Substitutions in a minibinder against a Weissella muntiaci metallo-endopeptidase

The starting design was a 71-residue minibinder that laid its β-sheet against an ImmA/IrrE family metallo-endopeptidase from Weissella muntiaci. All structures and outcomes here are model predictions, and none has been checked by experiment.

Target sequence: MRFEIIAESYGVLLLWVPSYAPFNSKGKYNPDIIADVRYPNGTIFIKDNLNEEATLKVLLHELGHEIDGIPLTNLSAPQQHLSNEALANRYMVHNKAKEWLTGFEGNYPVPIDVTIFLKWSQLSMEFYEIANREITELITPHRGSLI

Starting binder: MDIAKELKKELKKYGVISVTFDPRDPYLYVIVFLENGQKRAVPVPRNKSDEEIFEIGLSELRKVLEKIQAQ

In silico complex, binder last:
């Protein structure tokens, strides 16, 4: 359920597939959509033999392909070092913050305490600046890019 | 044969509420939506008759869904 909520927030259908599915990676983003108005931004396949931490990492990597508008495969071969990890961390924090903020149903505390979010999400203080940025972006008025 | 209707009928006891397809040559992904909110897919070779796609899809989906129920 948690992973499905994350994917759906980006208009993406999450499908669990067997480990024998005919691709070598642990997950795969398919921009060609199943005709369904709820999922206008395609489909992510994730193999169902991963633990929860690996699943989240794979999901956030595949969502990076959709969010950036440039496939991460173009960036992953020669420059996957820190930039891939930093990108994955940003998307992970973004989605944990989205999940946390949804629980308020629009009645956000003022001011929002980022350290409470970090404790809730089980993230260390090293994520403070990323979390502050992502939370601030999420509480900014809607721009209509993800309906 | 309405493969989706027949699969839904046979898989209802596992909590399947919807069956749909995603053709990705040379495979057809048979997609099930579960009442618990999970969505699962299995690949089936696309160059098969309707009856073969039904039987392969049913067999693979039973394996997946029974494994979920055993957890």
């Amino acid at each position: 359920m948690r992973f499905e909520i994350i994917a759906e927030s980006y208009g993406v259908l999450l499908l669990w597939v067997p480990s024998y599915a005919p691709f070598n990676s642990k997950g795969k983003y398919n921009p060609d959509i199943i005709a369904d108005v709820r999922y206008p931004n395609g489909t992510i396949f994730i193999k169902d033999n991963l633990n929860e931490e690996a699943t989240l990492k794979v999901l956030l990597h595949e969502l990076g392909h959709e969010i950036d508008g440039i496939p991460l495969t173009n960036l992953s071969a020669p420059q996957q070092h820190l930039s891939n990890e930093a990108l994955a961390n940003r998307y992970m924090v973004h989605n944990k913050a989205k999940e946390w903020l949804t629980g308020f149903e629009g009645n956000y505390p003022v001011p929002i305490d980022v350290t409470i979010f970090l404790k809730w999400s089980q993230l260390s203080m090293e994520f403070y600046e990323i979390a502050n940025r992502e939370i601030t972006e999420l509480i900014t008025p809607h721009r209509g890019s993800l309906i | 044969m309405d493969i989706a209707k027949e699969l839904k009928k046979e898989l209802k006891k596992y909590g399947v509420i919807s069956v749909t397809f995603d053709p990705r040559d040379p495979y057809l992904y048979v997609i099930v939506f579960l009442e618990n909110g999970q969505k699962r897919a299995v690949p089936v070779p696309r160059n098969k008759s309707d009856e073969e796609i039904f039987e392969i899809g049913l067999s693979e989906l039973r394996k997946v869904l029974e494994k979920i129920q055993a957890q």

The binder's third strand paired with a target strand, through backbone hydrogen bonds from Lys39 and Ala41 to the target's Trp16. On its second strand, Tyr27, Tyr29 and Ile31 covered a nonpolar surface formed by the target's Leu15, Pro22, Ile34 and Phe45. Binder Arg24, Lys39 and Arg40 formed salt bridges with target Asp32, Glu8 and Asp48, respectively, and Glu60, on the binder's second helix, hydrogen-bonded to target Tyr20. Each trial modified the best design so far, the incumbent, and was judged against it.

In trial 1, changing isoleucine 31 to valine and asparagine 36 to phenylalanine was expected to weaken binding. The shorter Val31 still met target Leu15 but no longer reached target Ile34. Binder position 36, in a loop, had only grazed target Met1, and the new ring found no stable partner, so it probably offered nothing in return.

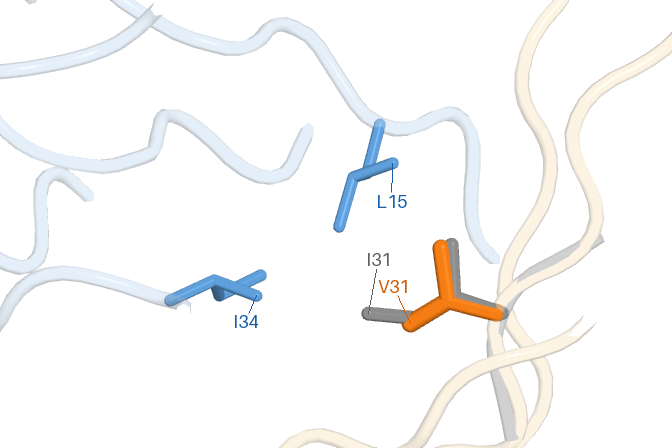
Isoleucine 31 to valine near target Leu15 and Ile34, with the old side chain gray, the new one orange and target residues blue. In every panel, a dashed line is a polar contact in that particular model; the text goes by what most predictions agree on, which may be fewer bonds.

Trial 2 combined asparagine 36 to phenylalanine with lysine 39 to arginine, and predicted affinity declined. Arg39 spread across the target's Glu4, Leu13, Leu14 and Leu15, hydrogen-bonding to target Tyr39 and the Leu14 backbone. However, it lost the salt bridge to target Glu8 and the backbone bond to target Trp16, which may have mattered more. Binder Phe36 only brushed target Met1.

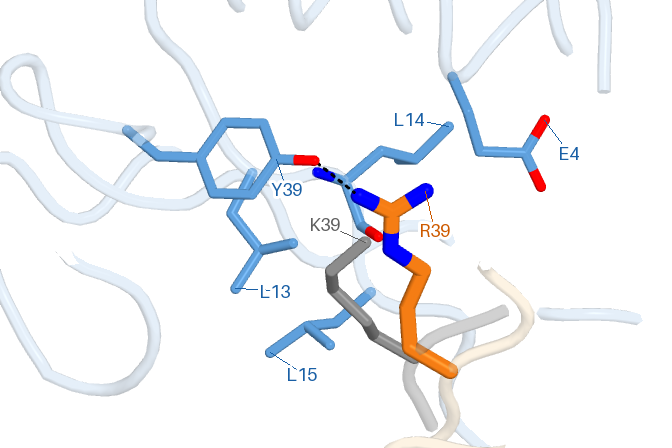
Lysine 39 to arginine near target Glu4, Leu13, Leu14, Leu15 and Tyr39, with the old binder overlaid on the new pose.

In trial 3, the binder carrying glycine 37 to asparagine and arginine 40 to histidine outperformed the incumbent in predicted binding. Gly37 had hardly touched the target, whereas Asn37 gave its loop an amide that hydrogen-bonded to target Glu8. His40 stayed against target Trp16 but gave up the salt bridge to target Asp48, suggesting that this bridge was dispensable. Both substitutions were carried forward, their separate contributions unknown.

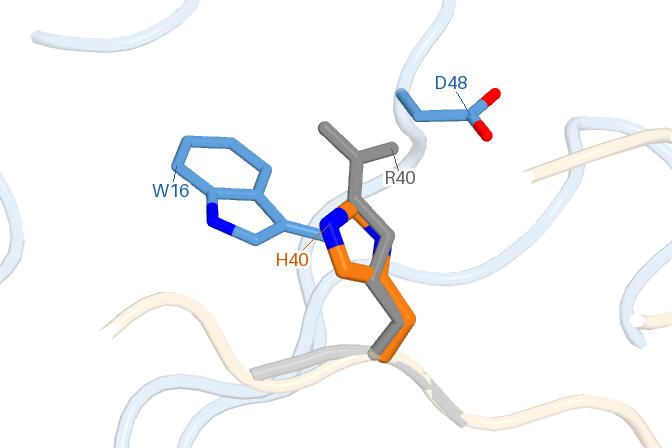
Arginine 40 to histidine near target Trp16 and Asp48.

In trial 4, valine 42 to leucine and proline 43 to methionine were expected to weaken binding greatly. Leu42 lost its hold on target Pro18, although Met43 still covered the target loop from Pro18 to Pro22. The binder shifted, separating its Arg24 from target Asp32 and its Tyr27 from target Pro22. The larger side chains may have been too bulky for this end of the third strand.

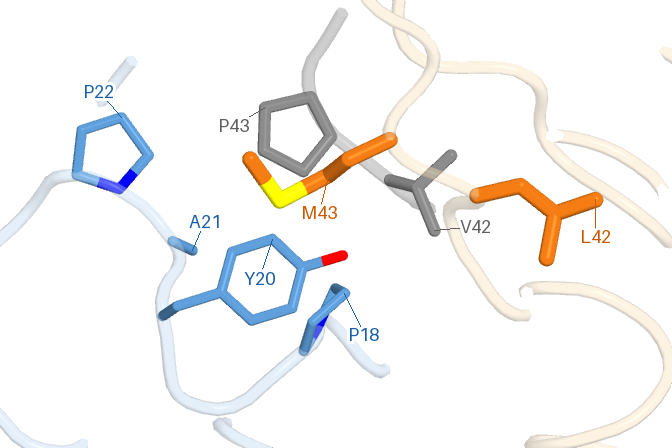
Proline 43 to methionine and valine 42 to leucine near target Pro18, Tyr20, Ala21 and Pro22.

Trial 5 introduced aspartate 22 to glutamate and lysine 39 to asparagine, and predicted affinity improved. On the first strand, Glu22 leaned on target Ile33 where Asp22 had met target Ile34. Asn39 shed the lysine's side-chain contacts, including the bridge to target Glu8, but kept the backbone bond to target Trp16. Binder Arg24 now also rested on target Ile33, and binder Phe33 on target Leu13 and Asp36. This added packing may explain the gain, and the pair joined the incumbent.

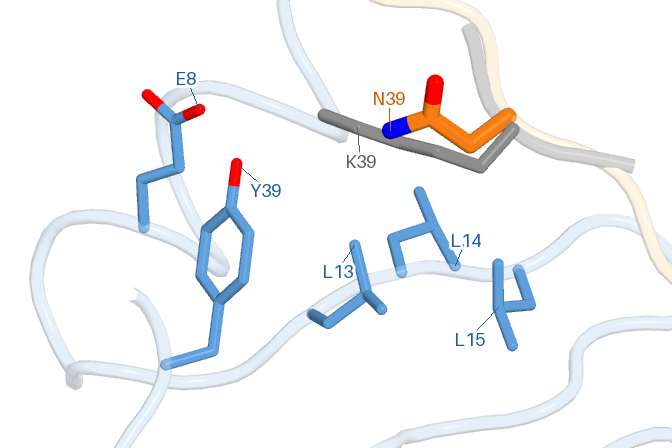
Lysine 39 to asparagine near target Glu8, Leu13, Leu14, Leu15 and Tyr39.

In trial 6, the variant with proline 43 to alanine and glutamate 60 to proline fell far below the incumbent in modelled binding. It adopted a different pose, in which Ala43 had left the target's Pro18, Tyr20 and Pro22 and only skimmed target Ala35. Pro60 could not replace the hydrogen bond to target Tyr20, and proline may also have strained the helix.

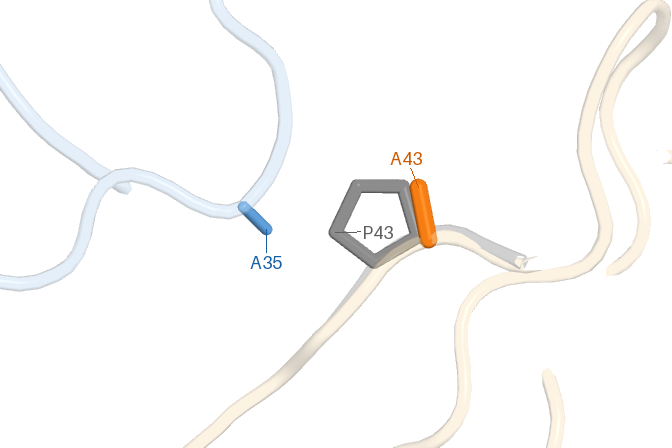
Proline 43 to alanine near target Ala35, with the old binder overlaid on the new pose.

In trial 7, valine 42 to alanine and valine 64 to isoleucine were expected to leave binding about the same. Ala42 largely withdrew from target Pro18, while Ile64 reached that residue from the second helix, where the valine had made no lasting contact. One nonpolar contact plausibly replaced the other. The incumbent was retained.

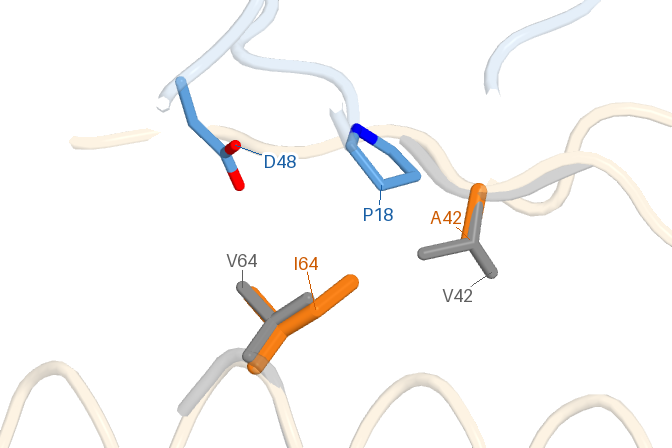
Valine 42 to alanine and valine 64 to isoleucine near target Pro18 and Asp48.

Trial 8 paired glutamate 22 to tryptophan with phenylalanine 33 to histidine, and predicted affinity dropped sharply. Trp22 kept target Ile33 and added target Phe45, but the more polar His33 lost target Asp36 and scarcely met target Leu13. Binder Arg24 also came off target Ile33, and binder Ala41 off target Leu15. The new aromatic contact apparently did not offset the loosened packing.

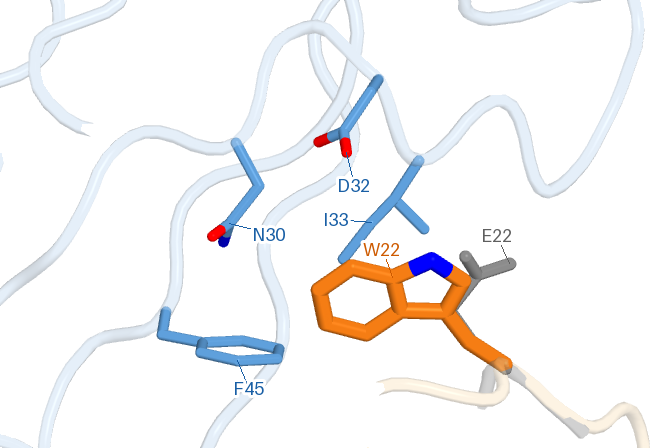
Glutamate 22 to tryptophan near target Asn30, Asp32, Ile33 and Phe45.

In trial 9, the design bearing glutamate 22 to serine and glutamate 60 to leucine was modelled as binding far less well than the incumbent. It docked differently, with Ser22 moving from target Ile33 to target Leu15 and the Trp16 backbone. Leu60 had no polar group to offer the hydroxyl of target Tyr20 and made no steady contact.

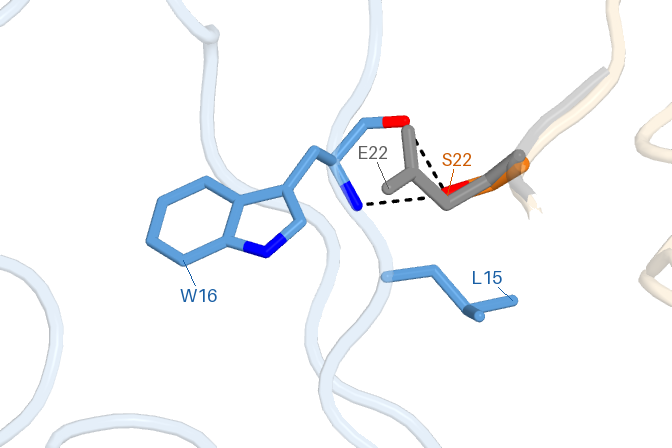
Glutamate 22 to serine near target Leu15 and Trp16, with the old binder overlaid on the new pose.

In trial 10, glutamate 22 to tryptophan and glutamate 60 to asparagine were expected to weaken binding severely. The model could not place this variant reliably, so its contacts gave no explanation. The replaced glutamates had met target Ile33 and Tyr20. Because Trp22 had allowed a pose in trial 8, its bulk alone seemed an insufficient cause.

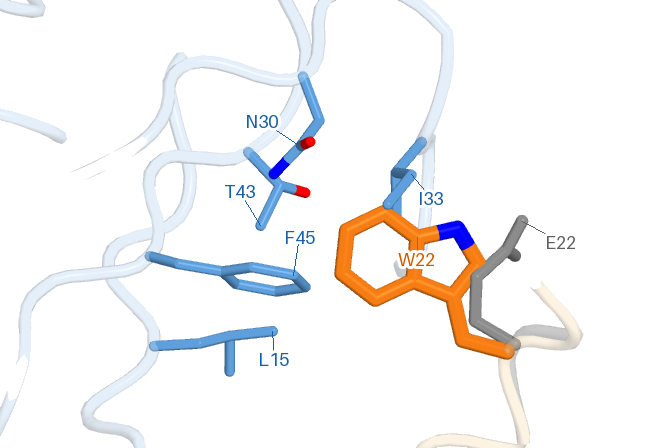
Glutamate 22 to tryptophan near target Leu15, Asn30, Ile33, Thr43 and Phe45, with the variant overlaid on the earlier pose.

Trial 11 made asparagine 36 to tyrosine and asparagine 39 to glutamate, with a steep decline in predicted affinity. In a different pose, Glu39 abandoned its backbone bond to target Trp16 and settled among target Lys28, Asn30, Ile33 and Phe45, forming a salt bridge with the lysine. Its negative charge may have been unwelcome at the original site near target Glu8. Binder Tyr36 found no lasting partner.

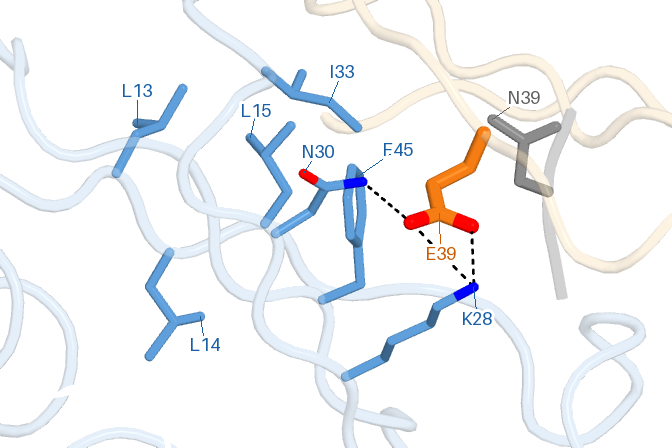
Asparagine 39 to glutamate with target Leu13, Leu14, Leu15, Lys28, Asn30, Ile33 and Phe45.

In trial 12, the binder with arginine 24 to asparagine and proline 43 to serine underperformed the incumbent in computed binding. Short, neutral Asn24 lost both the salt bridge to target Asp32 and the packing on target Ile33. Ser43 kept only Pro22 of the proline's target partners, and binder Tyr29 slipped off that residue. Losses at either site could account for the decline.

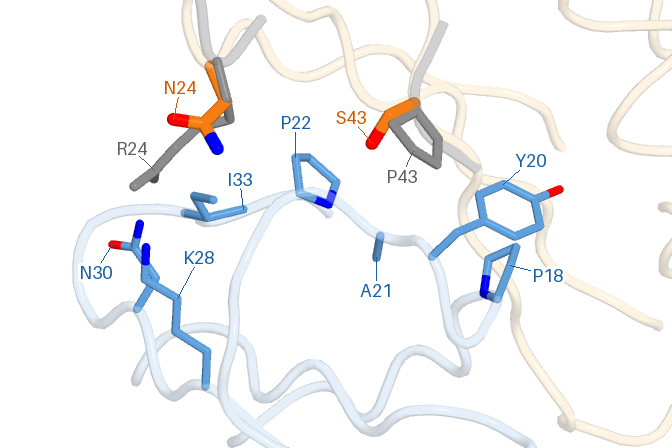
Proline 43 to serine and arginine 24 to asparagine near target Pro18, Tyr20, Ala21, Pro22, Lys28, Asn30 and Ile33.

In trial 13, asparagine 37 to glutamine and glutamate 60 to glutamine were expected to make binding much weaker. The binder took another pose, with position 37 leaving target Met1 and Glu8 for a backbone hydrogen bond to target Lys28. Gln60 lost target Tyr20 despite matching glutamate in length, perhaps because an amide accepts hydrogen bonds less strongly than a carboxylate.

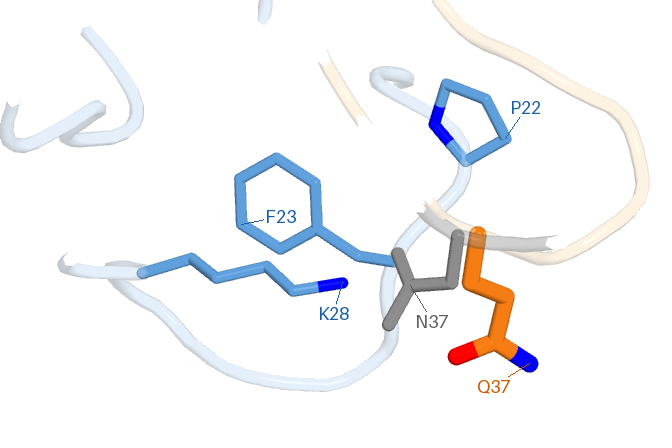
Asparagine 37 to glutamine near target Pro22, Phe23 and Lys28, with the old binder overlaid on the new pose.

Trial 14 combined arginine 24 to lysine with alanine 41 to methionine, and predicted affinity fell markedly. No dependable pose emerged, leaving the cause uncertain. Ala41 had sat against target Leu15 while its backbone bonded to target Trp16, so methionine may have crowded the paired strands. Lysine kept the charge that had faced target Asp32 but lacked arginine's broad guanidinium group.

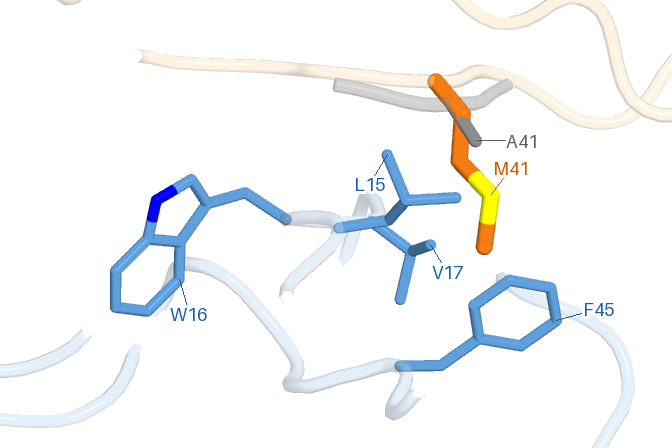
Alanine 41 to methionine near target Leu15, Trp16, Val17 and Phe45, with the variant overlaid on the earlier pose.

In trial 15, the variant carrying arginine 24 to methionine and alanine 41 to valine trailed the incumbent by a wide margin in predicted binding. Again its placement was unreliable. Met24 could not form a salt bridge with target Asp32, and even valine may have been too large beside target Leu15, though neither effect was isolated.

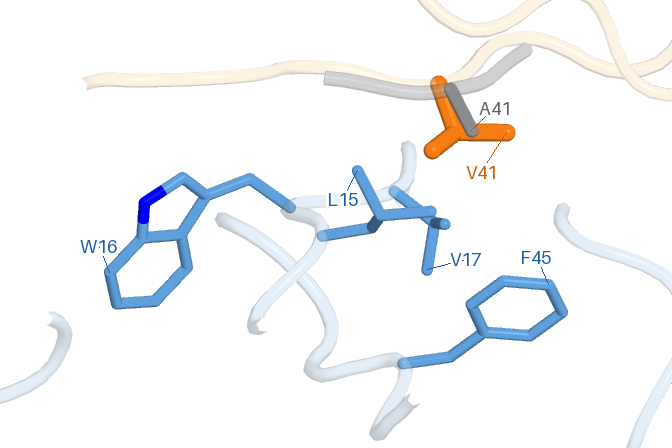
Alanine 41 to valine near target Leu15, Trp16, Val17 and Phe45, with the variant overlaid on the earlier pose.

In trial 16, phenylalanine 33 to tyrosine and proline 43 to valine were expected to reduce binding. Tyr33 kept the contacts with target Leu13 and Asp36, while Val43 exchanged target Pro18 for Ala21 and retained Tyr20 and Pro22. These small differences did not clearly explain the result, although proline's rigid ring may fit this target loop better.

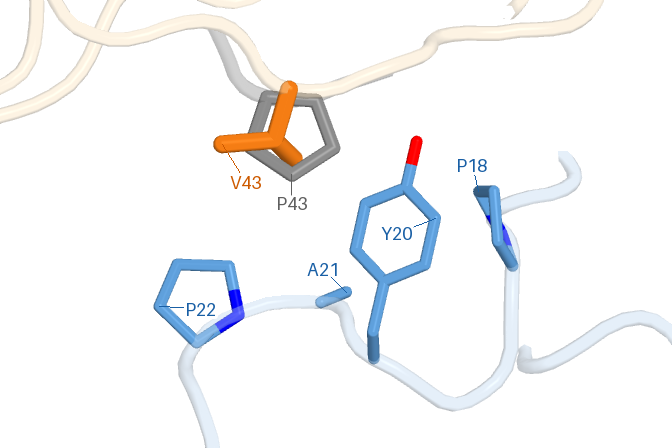
Proline 43 to valine near target Pro18, Tyr20, Ala21 and Pro22.

Trial 17 brought asparagine 37 to leucine and glutamate 60 to aspartate, and modelled affinity declined steeply. Leu37 stayed on target Met1 but could not hydrogen-bond to target Glu8. Asp60 preserved the bond to target Tyr20, yet the binder shifted, and its Glu22 and Arg24 lost their contacts at target Asp32 and Ile33. The shorter acid may have pulled the binder out of position, or the missing loop bond may have let it slide.

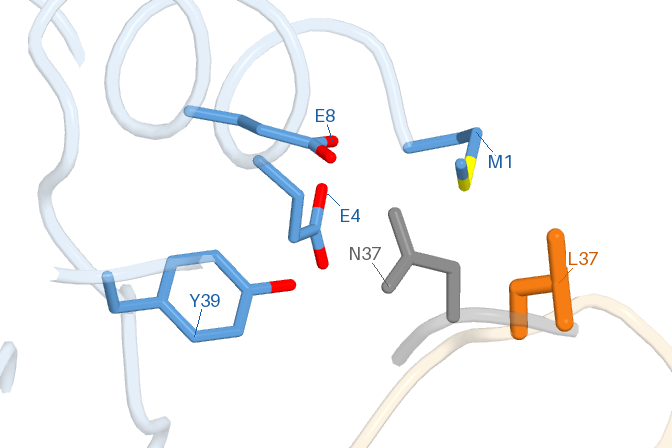
Asparagine 37 to leucine near target Met1, Glu4, Glu8 and Tyr39.

In trial 18, the binder with tyrosine 27 to histidine and tyrosine 29 to phenylalanine fell short of the incumbent in predicted binding. Both rings still lay on target Pro22, and Phe29 kept target Phe45. Elsewhere, binder Glu22 and Arg24 stopped packing against target Ile33, and binder Phe33 left target Asp36. The tyrosines may have helped seat the whole sheet.

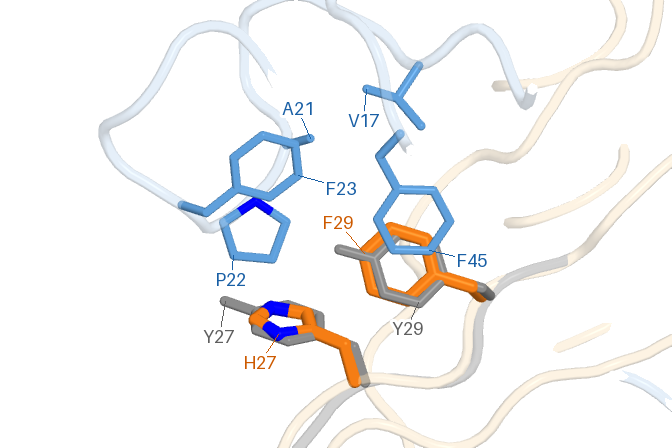
Tyrosine 29 to phenylalanine and tyrosine 27 to histidine near target Val17, Ala21, Pro22, Phe23 and Phe45.

In trial 19, glutamine 38 to asparagine and glutamate 60 to asparagine were expected to weaken binding substantially. The binder docked differently, with loop position 38 grazing target Lys28 instead of Glu4 and Trp16, and Asn60 detached from target Tyr20. Since Gln38 had made so little contact, the loss of Glu60 was the likelier cause.

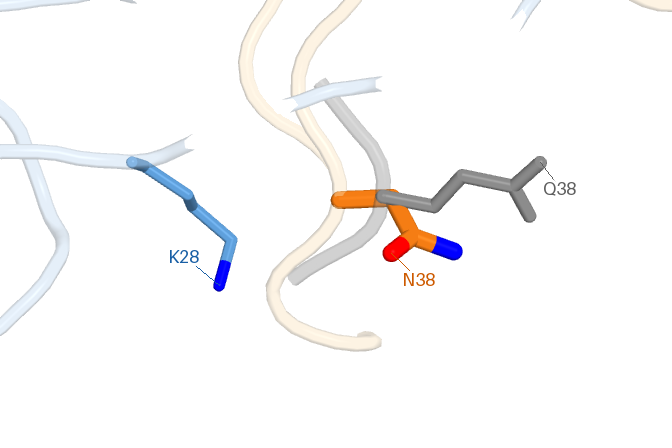
Glutamine 38 to asparagine near target Lys28, with the old binder overlaid on the new pose.

The best design overall came from trial 5 and carried aspartate 22 to glutamate, glycine 37 to asparagine, lysine 39 to asparagine and arginine 40 to histidine. It was predicted to bind far better than the starting design, with a confidently modelled interface.

Final binder: MDIAKELKKELKKYGVISVTFEPRDPYLYVIVFLENNQNHAVPVPRNKSDEEIFEIGLSELRKVLEKIQAQ

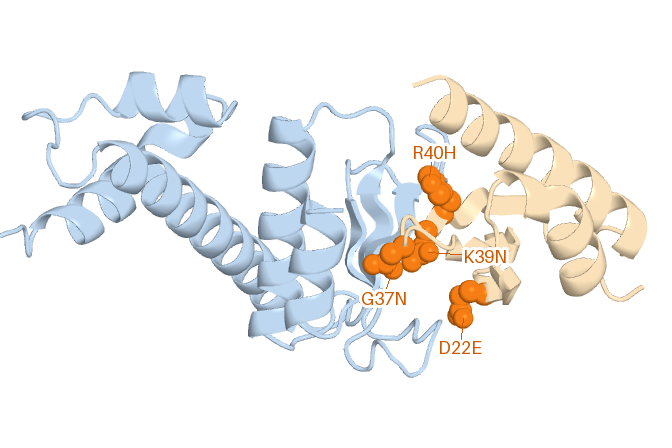
The final complex, with the target pale blue, the binder pale orange and side chains that differ from the start as orange spheres.

The predictions favored a binder that paired a strand with target Trp16 through the backbones of positions 39 and 41, with a compact neutral residue at 39, histidine at 40 and a small alanine at 41. Around it they favored close packing: binder Pro43 on the target's Pro18 to Pro22 loop, Tyr27 and Tyr29 over target Pro22, Ile31 on target Leu15, Phe33 on target Leu13 and Glu22 on target Ile33. Target Pro18 appeared to accept nonpolar cover from either binder position 42 or 64. The preferred polar partners were binder Arg24 for target Asp32, Asn37 for target Glu8 and Glu60 for target Tyr20.

Because substitutions came in pairs, these preferences remain inferences. The most consistent warning was that every variant replacing binder Glu60 was predicted to bind far worse. The predictions also argued against replacing binder Arg24 or Pro43, enlarging position 41, putting an acid at 39 or adding an aromatic ring at 36. They favored preserving the strand pairing and the seating of the sheet over gaining contacts at any one side chain.